A nanobody against translation initiation factor IF-1

The surface in question lay on translation initiation factor IF-1, a small bacterial protein, here from the Terrabacteria group. It was a patch of beta strands and connecting loops, where charged side chains mingled with hydrophobic ones. Every structure here was computed, and every verdict on binding came from a prediction about the interface rather than from a measurement.

The target sequence was: MSATEERELEGTVVEVLPKAMFRVRLSKGGEVFAHVSGDVKSLITRVLPGDRVRLELSPYHPGRGRIVTVVSRQSTS

The starting nanobody was: QVQLVESGGGLVQAGGSLRLSCTASGYGFSSFSLAWYRQAPGKERELVAAIIGNDVTLYADSVKGRFTISRDNTKNTVSLQMDSLKPEDTAVYYCNAFRPNTERGEIEYFWGQGTQVTVSS

In silico complex, binder last:
């Protein structure tokens, strides 16, 4: 699909933001804003702080990403 | 808030090397991610390299293996080491700092003025 290399990274959701955006701390350091892809919405009722996620970074706007999978969930707040 | 000043541009023969440097003034440098963009005449500005936080690096395919981005938080600098330069690397190179702003739900971006790199064949 993409002509550019996609970069998948793991991170932890640290905050839910307006407009269904999420602040994600990457496991290797740094933070990005991410949204949930349409495919993930059909599989997940809600993304919560503490969830570990896999995401793809934008090759054009490296501070932005797309959550493609929830790897594990935190059970309580 | 943060101001960015690039240096190190110039004219170089193909195959040569240059090191660009960008110095930040203001506060909070360590909280920013950093990038270099470039814009050649008649083309749109494109991402060249980025460092997310302190450790995650991204490179455009056209520069992988030739360019290295690095940062020094004690000197508030980000650098781009450019080796094996080609005429197609000719462009104005821009330093960029960015971070999430959770209060606005937006990414804050700050840009330098740009530095010209010209690679002659």

Residues were numbered straight along each chain, with no antibody numbering scheme. The starting design, which served as the first running best, could not be placed on the target with confidence.

The first round tried I52Q in the binder's CDR2, where the isoleucine had no dependable contacts. Computed binding went down. The pose stayed uncertain, so no contact explained the drop.

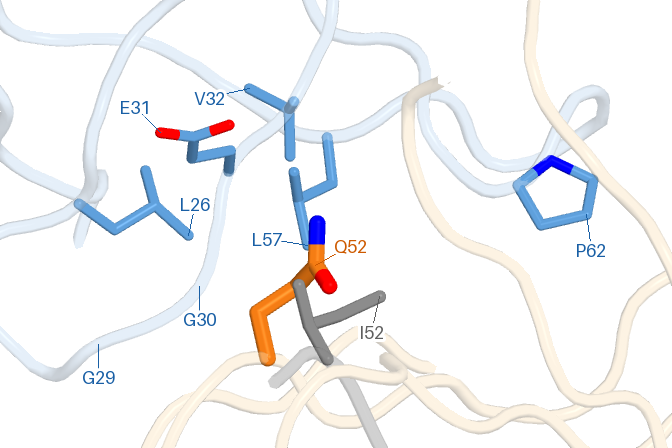
I52Q is shown with target L26, E31, V32 and L57, with the old side chain gray, the new one orange and target residues blue. The close-ups each come from a single predicted structure, whose polar contacts are dashed; the discussion ignores those that don't recur across predictions.

Round two made the swap G105H in CDR3, at a glycine with no known partner. The prediction hardly moved. Adding a ring did not settle the binder anywhere, and the starting design stayed on.

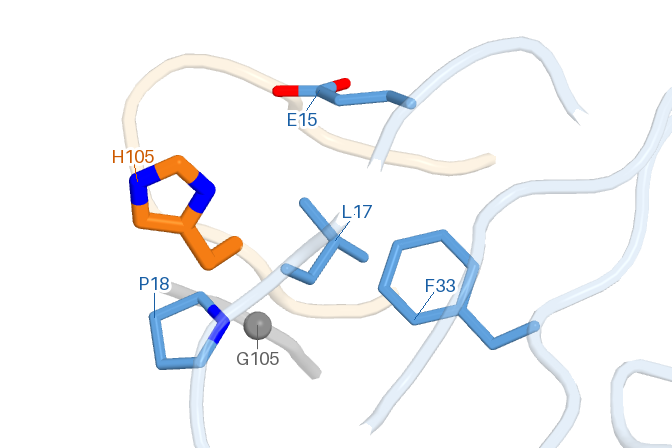
G105H is shown with target E15, L17, P18 and F33.

Round three took CDR2's valine, also without an assigned contact, and made V56W. This was a poorer predicted binder. The much larger hydrophobic side chain found no reliable site.

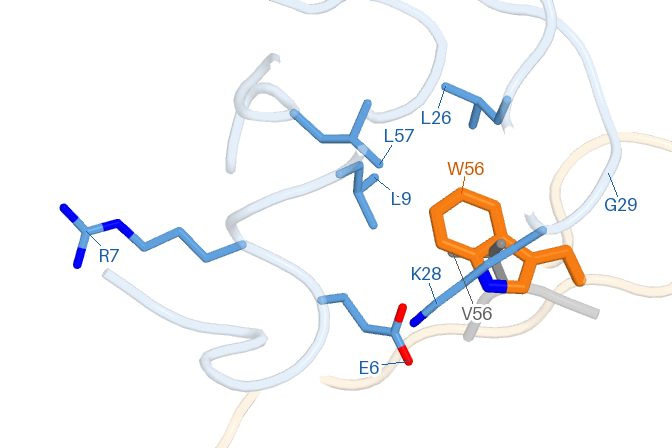
V56W is shown with target R7, L9, L26 and L57.

In round four, E106I removed a negative charge from CDR3, one with no established partner. It came out behind in the prediction. The placement was still too doubtful to say why.

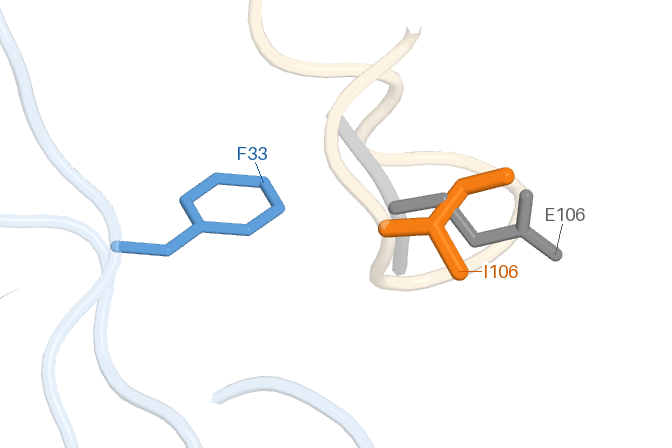
E106I is shown with target F33.

Round five stripped the side chain from an unplaced CDR2 aspartate with D55G. Computed binding stayed about level. The glycine just grazed the target's K28, apparently too little to matter, and the swap was not kept.

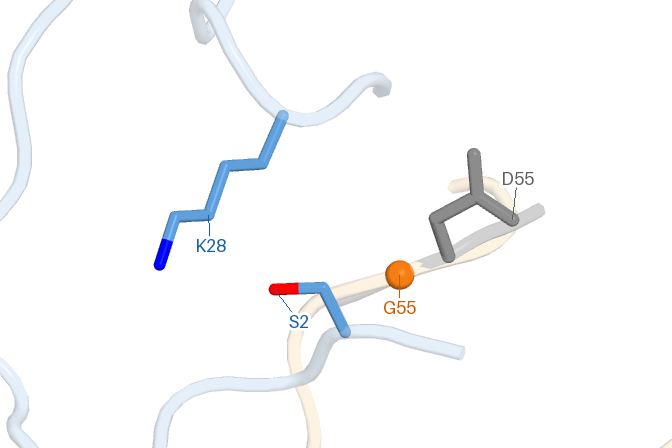
D55G is shown with target S2 and K28.

Round six enlarged a CDR3 aromatic, Y109W, where the tyrosine had no trustworthy contacts. The swap was predicted to impair binding. The tryptophan had none either, leaving the cause open.

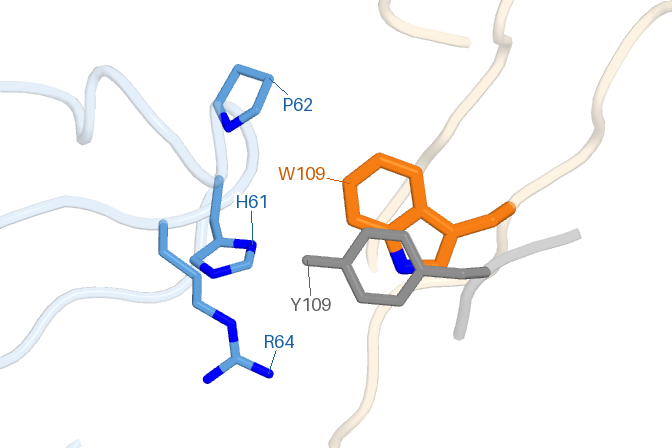
Y109W is shown with target H61, P62 and R64.

Round seven returned to the unpartnered CDR3 glutamate with E106Q. Predicted binding was essentially unchanged, and the running best stood. The pose remained unresolved, but since glutamine also removed the charge, isoleucine's earlier cost may have come from its shape or hydrophobicity.

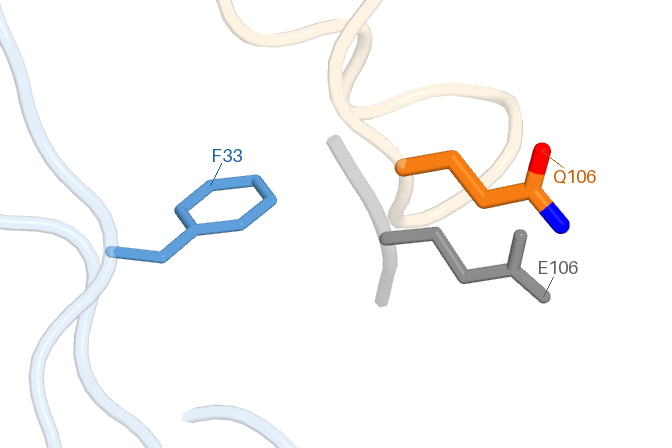
E106Q is shown with target F33.

Round eight combined A50G and V56N in CDR2 with E106I in CDR3, none of the old residues having a firm contact. The trio came out behind in the prediction. No convincing pose emerged, and although E106I had already lost alone, the blame could not be divided.

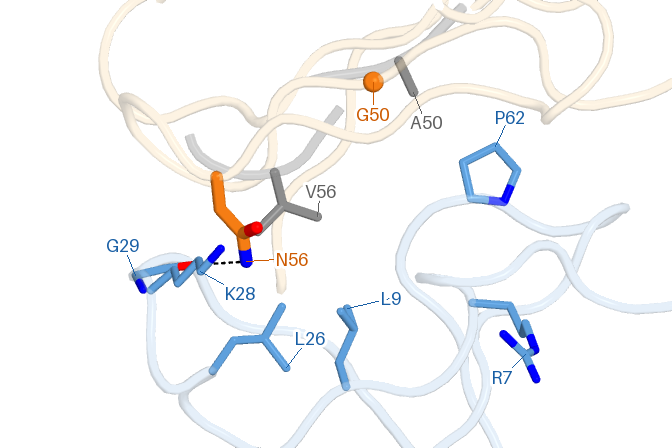
V56N and A50G are shown with target R7, L9, L26 and P62.

In round nine, L58E put an acid in place of a CDR2 leucine whose neighbors on the target were unknown. Computed binding fell. With the binder still adrift, no structural reason could be given.

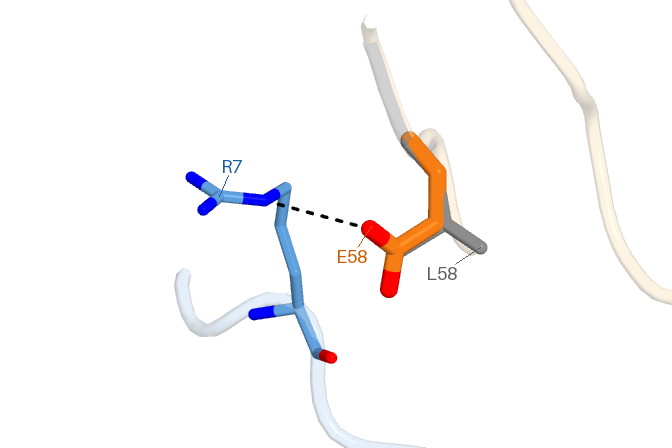
L58E is shown with target R7, with the old binder overlaid on the new pose.

Round ten brought G53R in CDR2 together with F98M and T102I in CDR3, again at positions without reliable contacts. The result was a poorer predicted binder. Its placement was uncertain, and no one swap could be singled out.

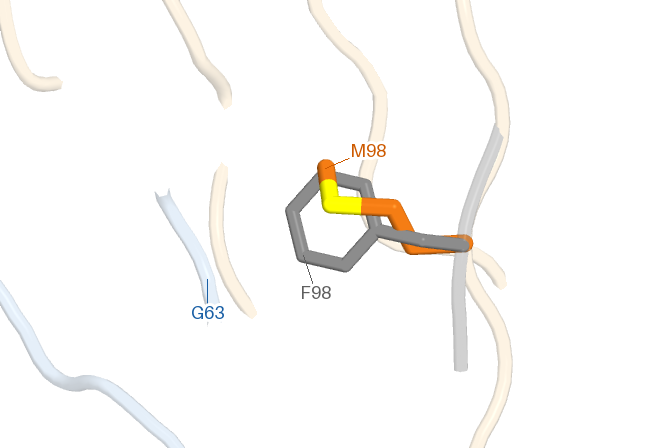
F98M is shown with target G63, with the old binder overlaid on the new pose.

Round eleven changed three unplaced residues, with G53M and D55E in CDR2 and G105M in CDR3. Together they were predicted to impair binding. Giving two glycines long side chains might have restricted the loops, but there was no dependable pose to check that against.

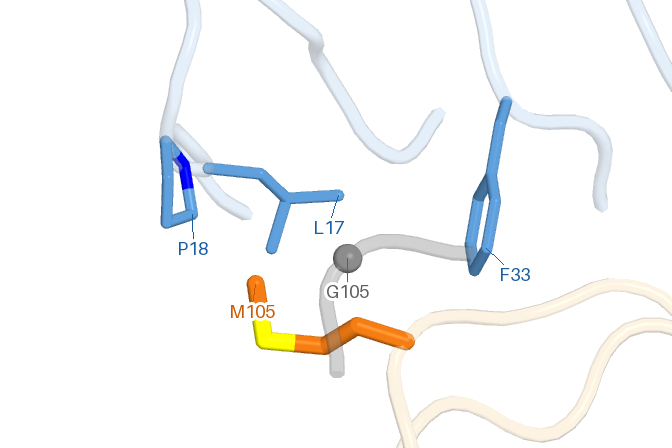
G105M is shown with target L17, P18 and F33.

Round twelve revisited the CDR2 valine, still without a defined partner, with V56D. Computed binding went down. Neither a large aromatic nor a small acid had suited this position, for reasons the unsettled poses did not reveal.

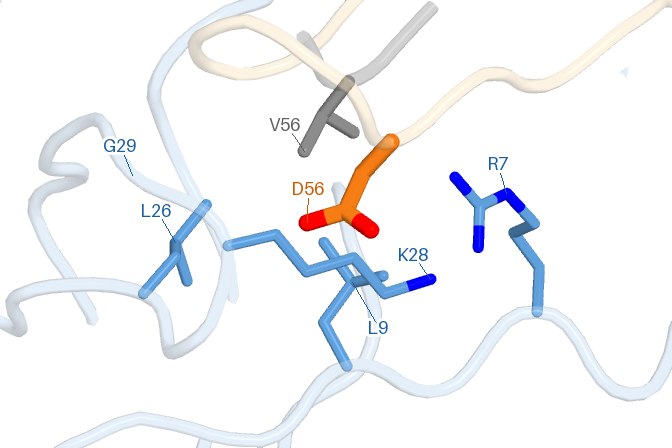
V56D is shown with target R7, L9, L26 and K28.

Round thirteen spanned all three loops, with S33N in CDR1, I52Q in CDR2 and E106D in CDR3, where none of the old residues had a secure contact. This design came out far ahead in the prediction, and all three swaps were carried forward. There was now a confident pose. The binder's N33 lay against target G30 and hydrogen bonded to the backbone of E31. Its Q52 rested on target L57 and hydrogen bonded to the backbone of G63, while D106 only brushed F33 and R64. Amide side chains can both donate and accept hydrogen bonds, which plausibly suited this exposed backbone. Yet I52Q had lost alone, and the other two were never tried singly, so the credit belonged to the combination.

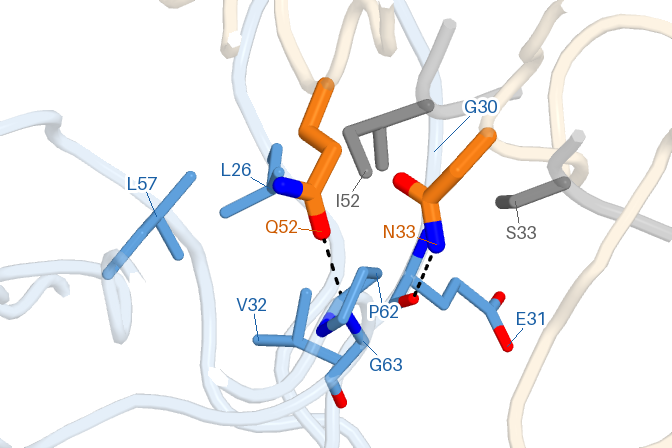
I52Q and S33N are shown with target G30, E31, L57 and G63.

Round fourteen made D55I in CDR2 of this new running best. The aspartate had leaned on target R7, forming both a salt bridge and a backbone hydrogen bond with it. Computed binding went up, and the swap was kept. The isoleucine packed against target E6, L9 and L57. Nearby, the binder's T57 gained contact with target L57, while its V56 let go of L9. Covering leucines was probably worth more here than the salt bridge, since water competes strongly for charges at a surface.

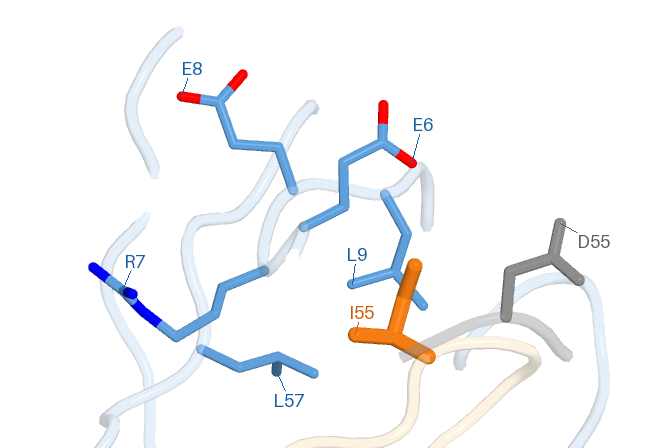
D55I is shown with target E6, R7, L9 and L57.

Round fifteen tried T102Y in CDR3, where the threonine had nestled against target L17, R23 and F33. The variant was a far poorer predicted binder. Tyrosine still reached L17 and R23 but lost F33, and the binder's P100 came away from R23. The ring was likely too bulky for the spot and displaced the loop.

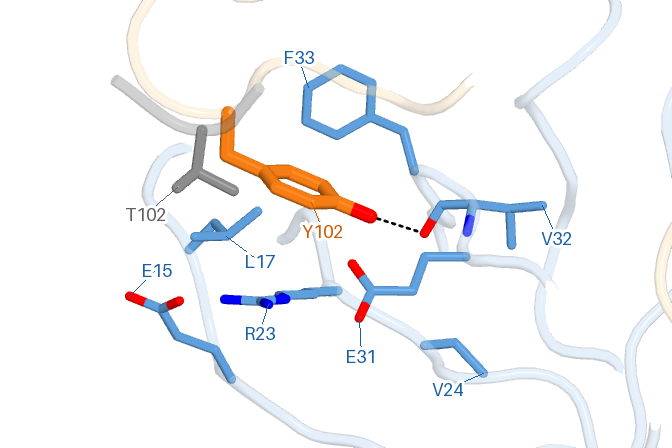
T102Y is shown with target L17, R23 and F33.

Round sixteen made G53N in CDR2, whose glycine had shared a backbone-to-backbone hydrogen bond with target G29. Computed binding dropped steeply, and the pose became unreliable again. So close an approach between main chains may have left no room for a side chain. Arginine and methionine had also appeared here in losing designs, though with other swaps and before any pose had settled.

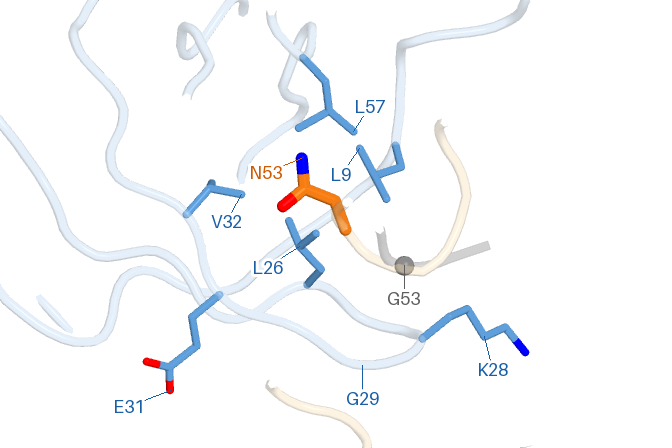
G53N is shown with target K28, G29 and E31, with the variant overlaid on the earlier design's pose.

In round seventeen, F32M replaced a CDR1 phenylalanine whose backbone had hydrogen bonded to that of target G30. It came out far behind in the prediction. Methionine held no lasting contact with the target. The binder's I55 also lost E6 and L57, and its framework R71 lost G29, although L58 picked up target P59. Methionine has the same backbone atoms to offer, so the aromatic ring had probably been holding the loop in position to use them.

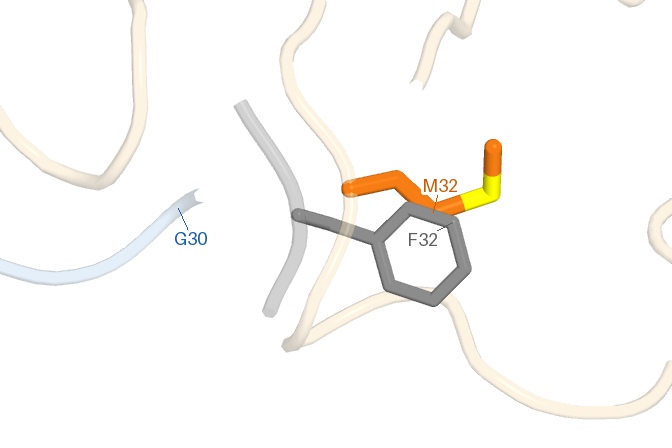
F32M is shown with target G30.

Round eighteen tried A50R in CDR2, where the alanine had made no persistent contact. The swap was predicted to improve binding and joined the running best. Arginine packed against target P62, and the binder's N54 gained a backbone-to-backbone hydrogen bond with target S27. In exchange, Q52 lost its hydrogen bond to G63, and both I55 and T57 left target L57. With no salt bridge appearing, the gain seemed to come from the long side chain's reach and a reseating of the loop.

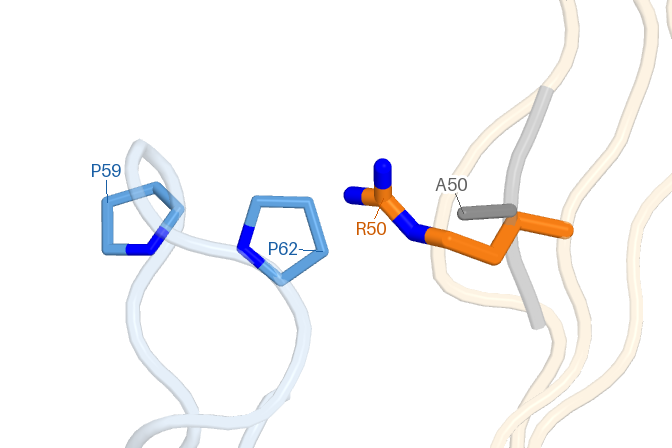
A50R is shown with target P59 and P62.

Round nineteen made N33K in CDR1, where the asparagine had hydrogen bonded to the backbone of target E31. Computed binding went down sharply, and the binder could no longer be placed with confidence. A positive charge near a glutamate might sound attractive, but the partner had been that residue's main chain. The long, flexible lysine probably could not reproduce the short amide's geometry.

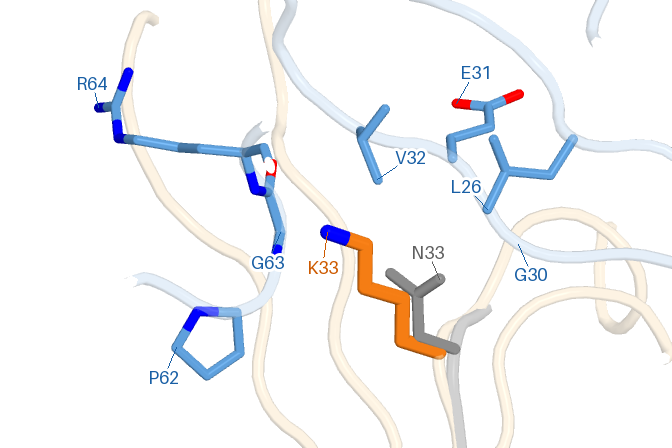
N33K is shown with target G30, E31 and V32, with the variant overlaid on the earlier design's pose.

The overall best was the design from round eighteen, carrying S33N, A50R, I52Q, D55I and E106D. It was a far better predicted binder than the start, with a confidently modelled interface.

Its sequence was: QVQLVESGGGLVQAGGSLRLSCTASGYGFSSFNLAWYRQAPGKERELVARIQGNIVTLYADSVKGRFTISRDNTKNTVSLQMDSLKPEDTAVYYCNAFRPNTERGDIEYFWGQGTQVTVSS

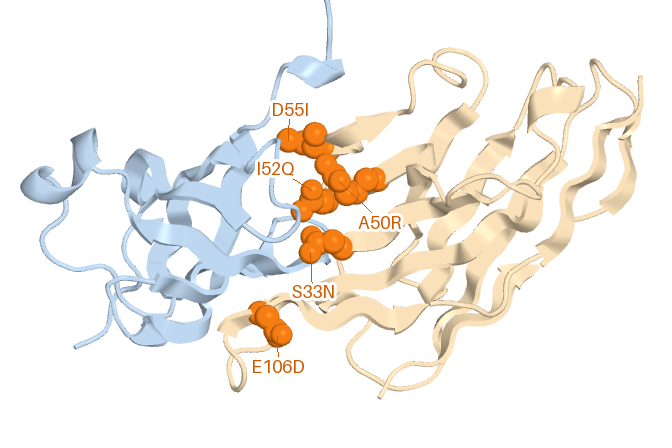
The whole final complex is shown with the target pale blue, the binder pale orange and the side chains that differ from the start as orange spheres.

What the predictions favored, above all, was a binder that met the target's backbone from S27 to E31. The binder's S30, S31, F32, G53 and N54 paired with it main chain to main chain, while N33 and the framework's R71 and N73 added hydrogen bonds. The preferred residues here were an aromatic at binder position 32, a short amide at 33 and glycine at 53.

Around those hydrogen bonds, the predictions favored well-fitted packing. Position 55 suited a hydrophobic side chain against target R7 and L9, and position 50 a long one reaching P62. Q52, useful only in combination, lay on target L57. In CDR3, a compact T102 sat against L17 and F33, with P100 covering R23 and E31 through F33. F98 met P62 and G63, and I107 met F33 and G63, though P100 and I107 were never varied and F98 never alone. The things to avoid were a large ring at 102, a side chain at 53, a flexible chain in place of the ring at 32, and lysine at 33. On this charged surface, the predicted interface rested on backbone hydrogen bonds and packing, with no salt bridge in the final design.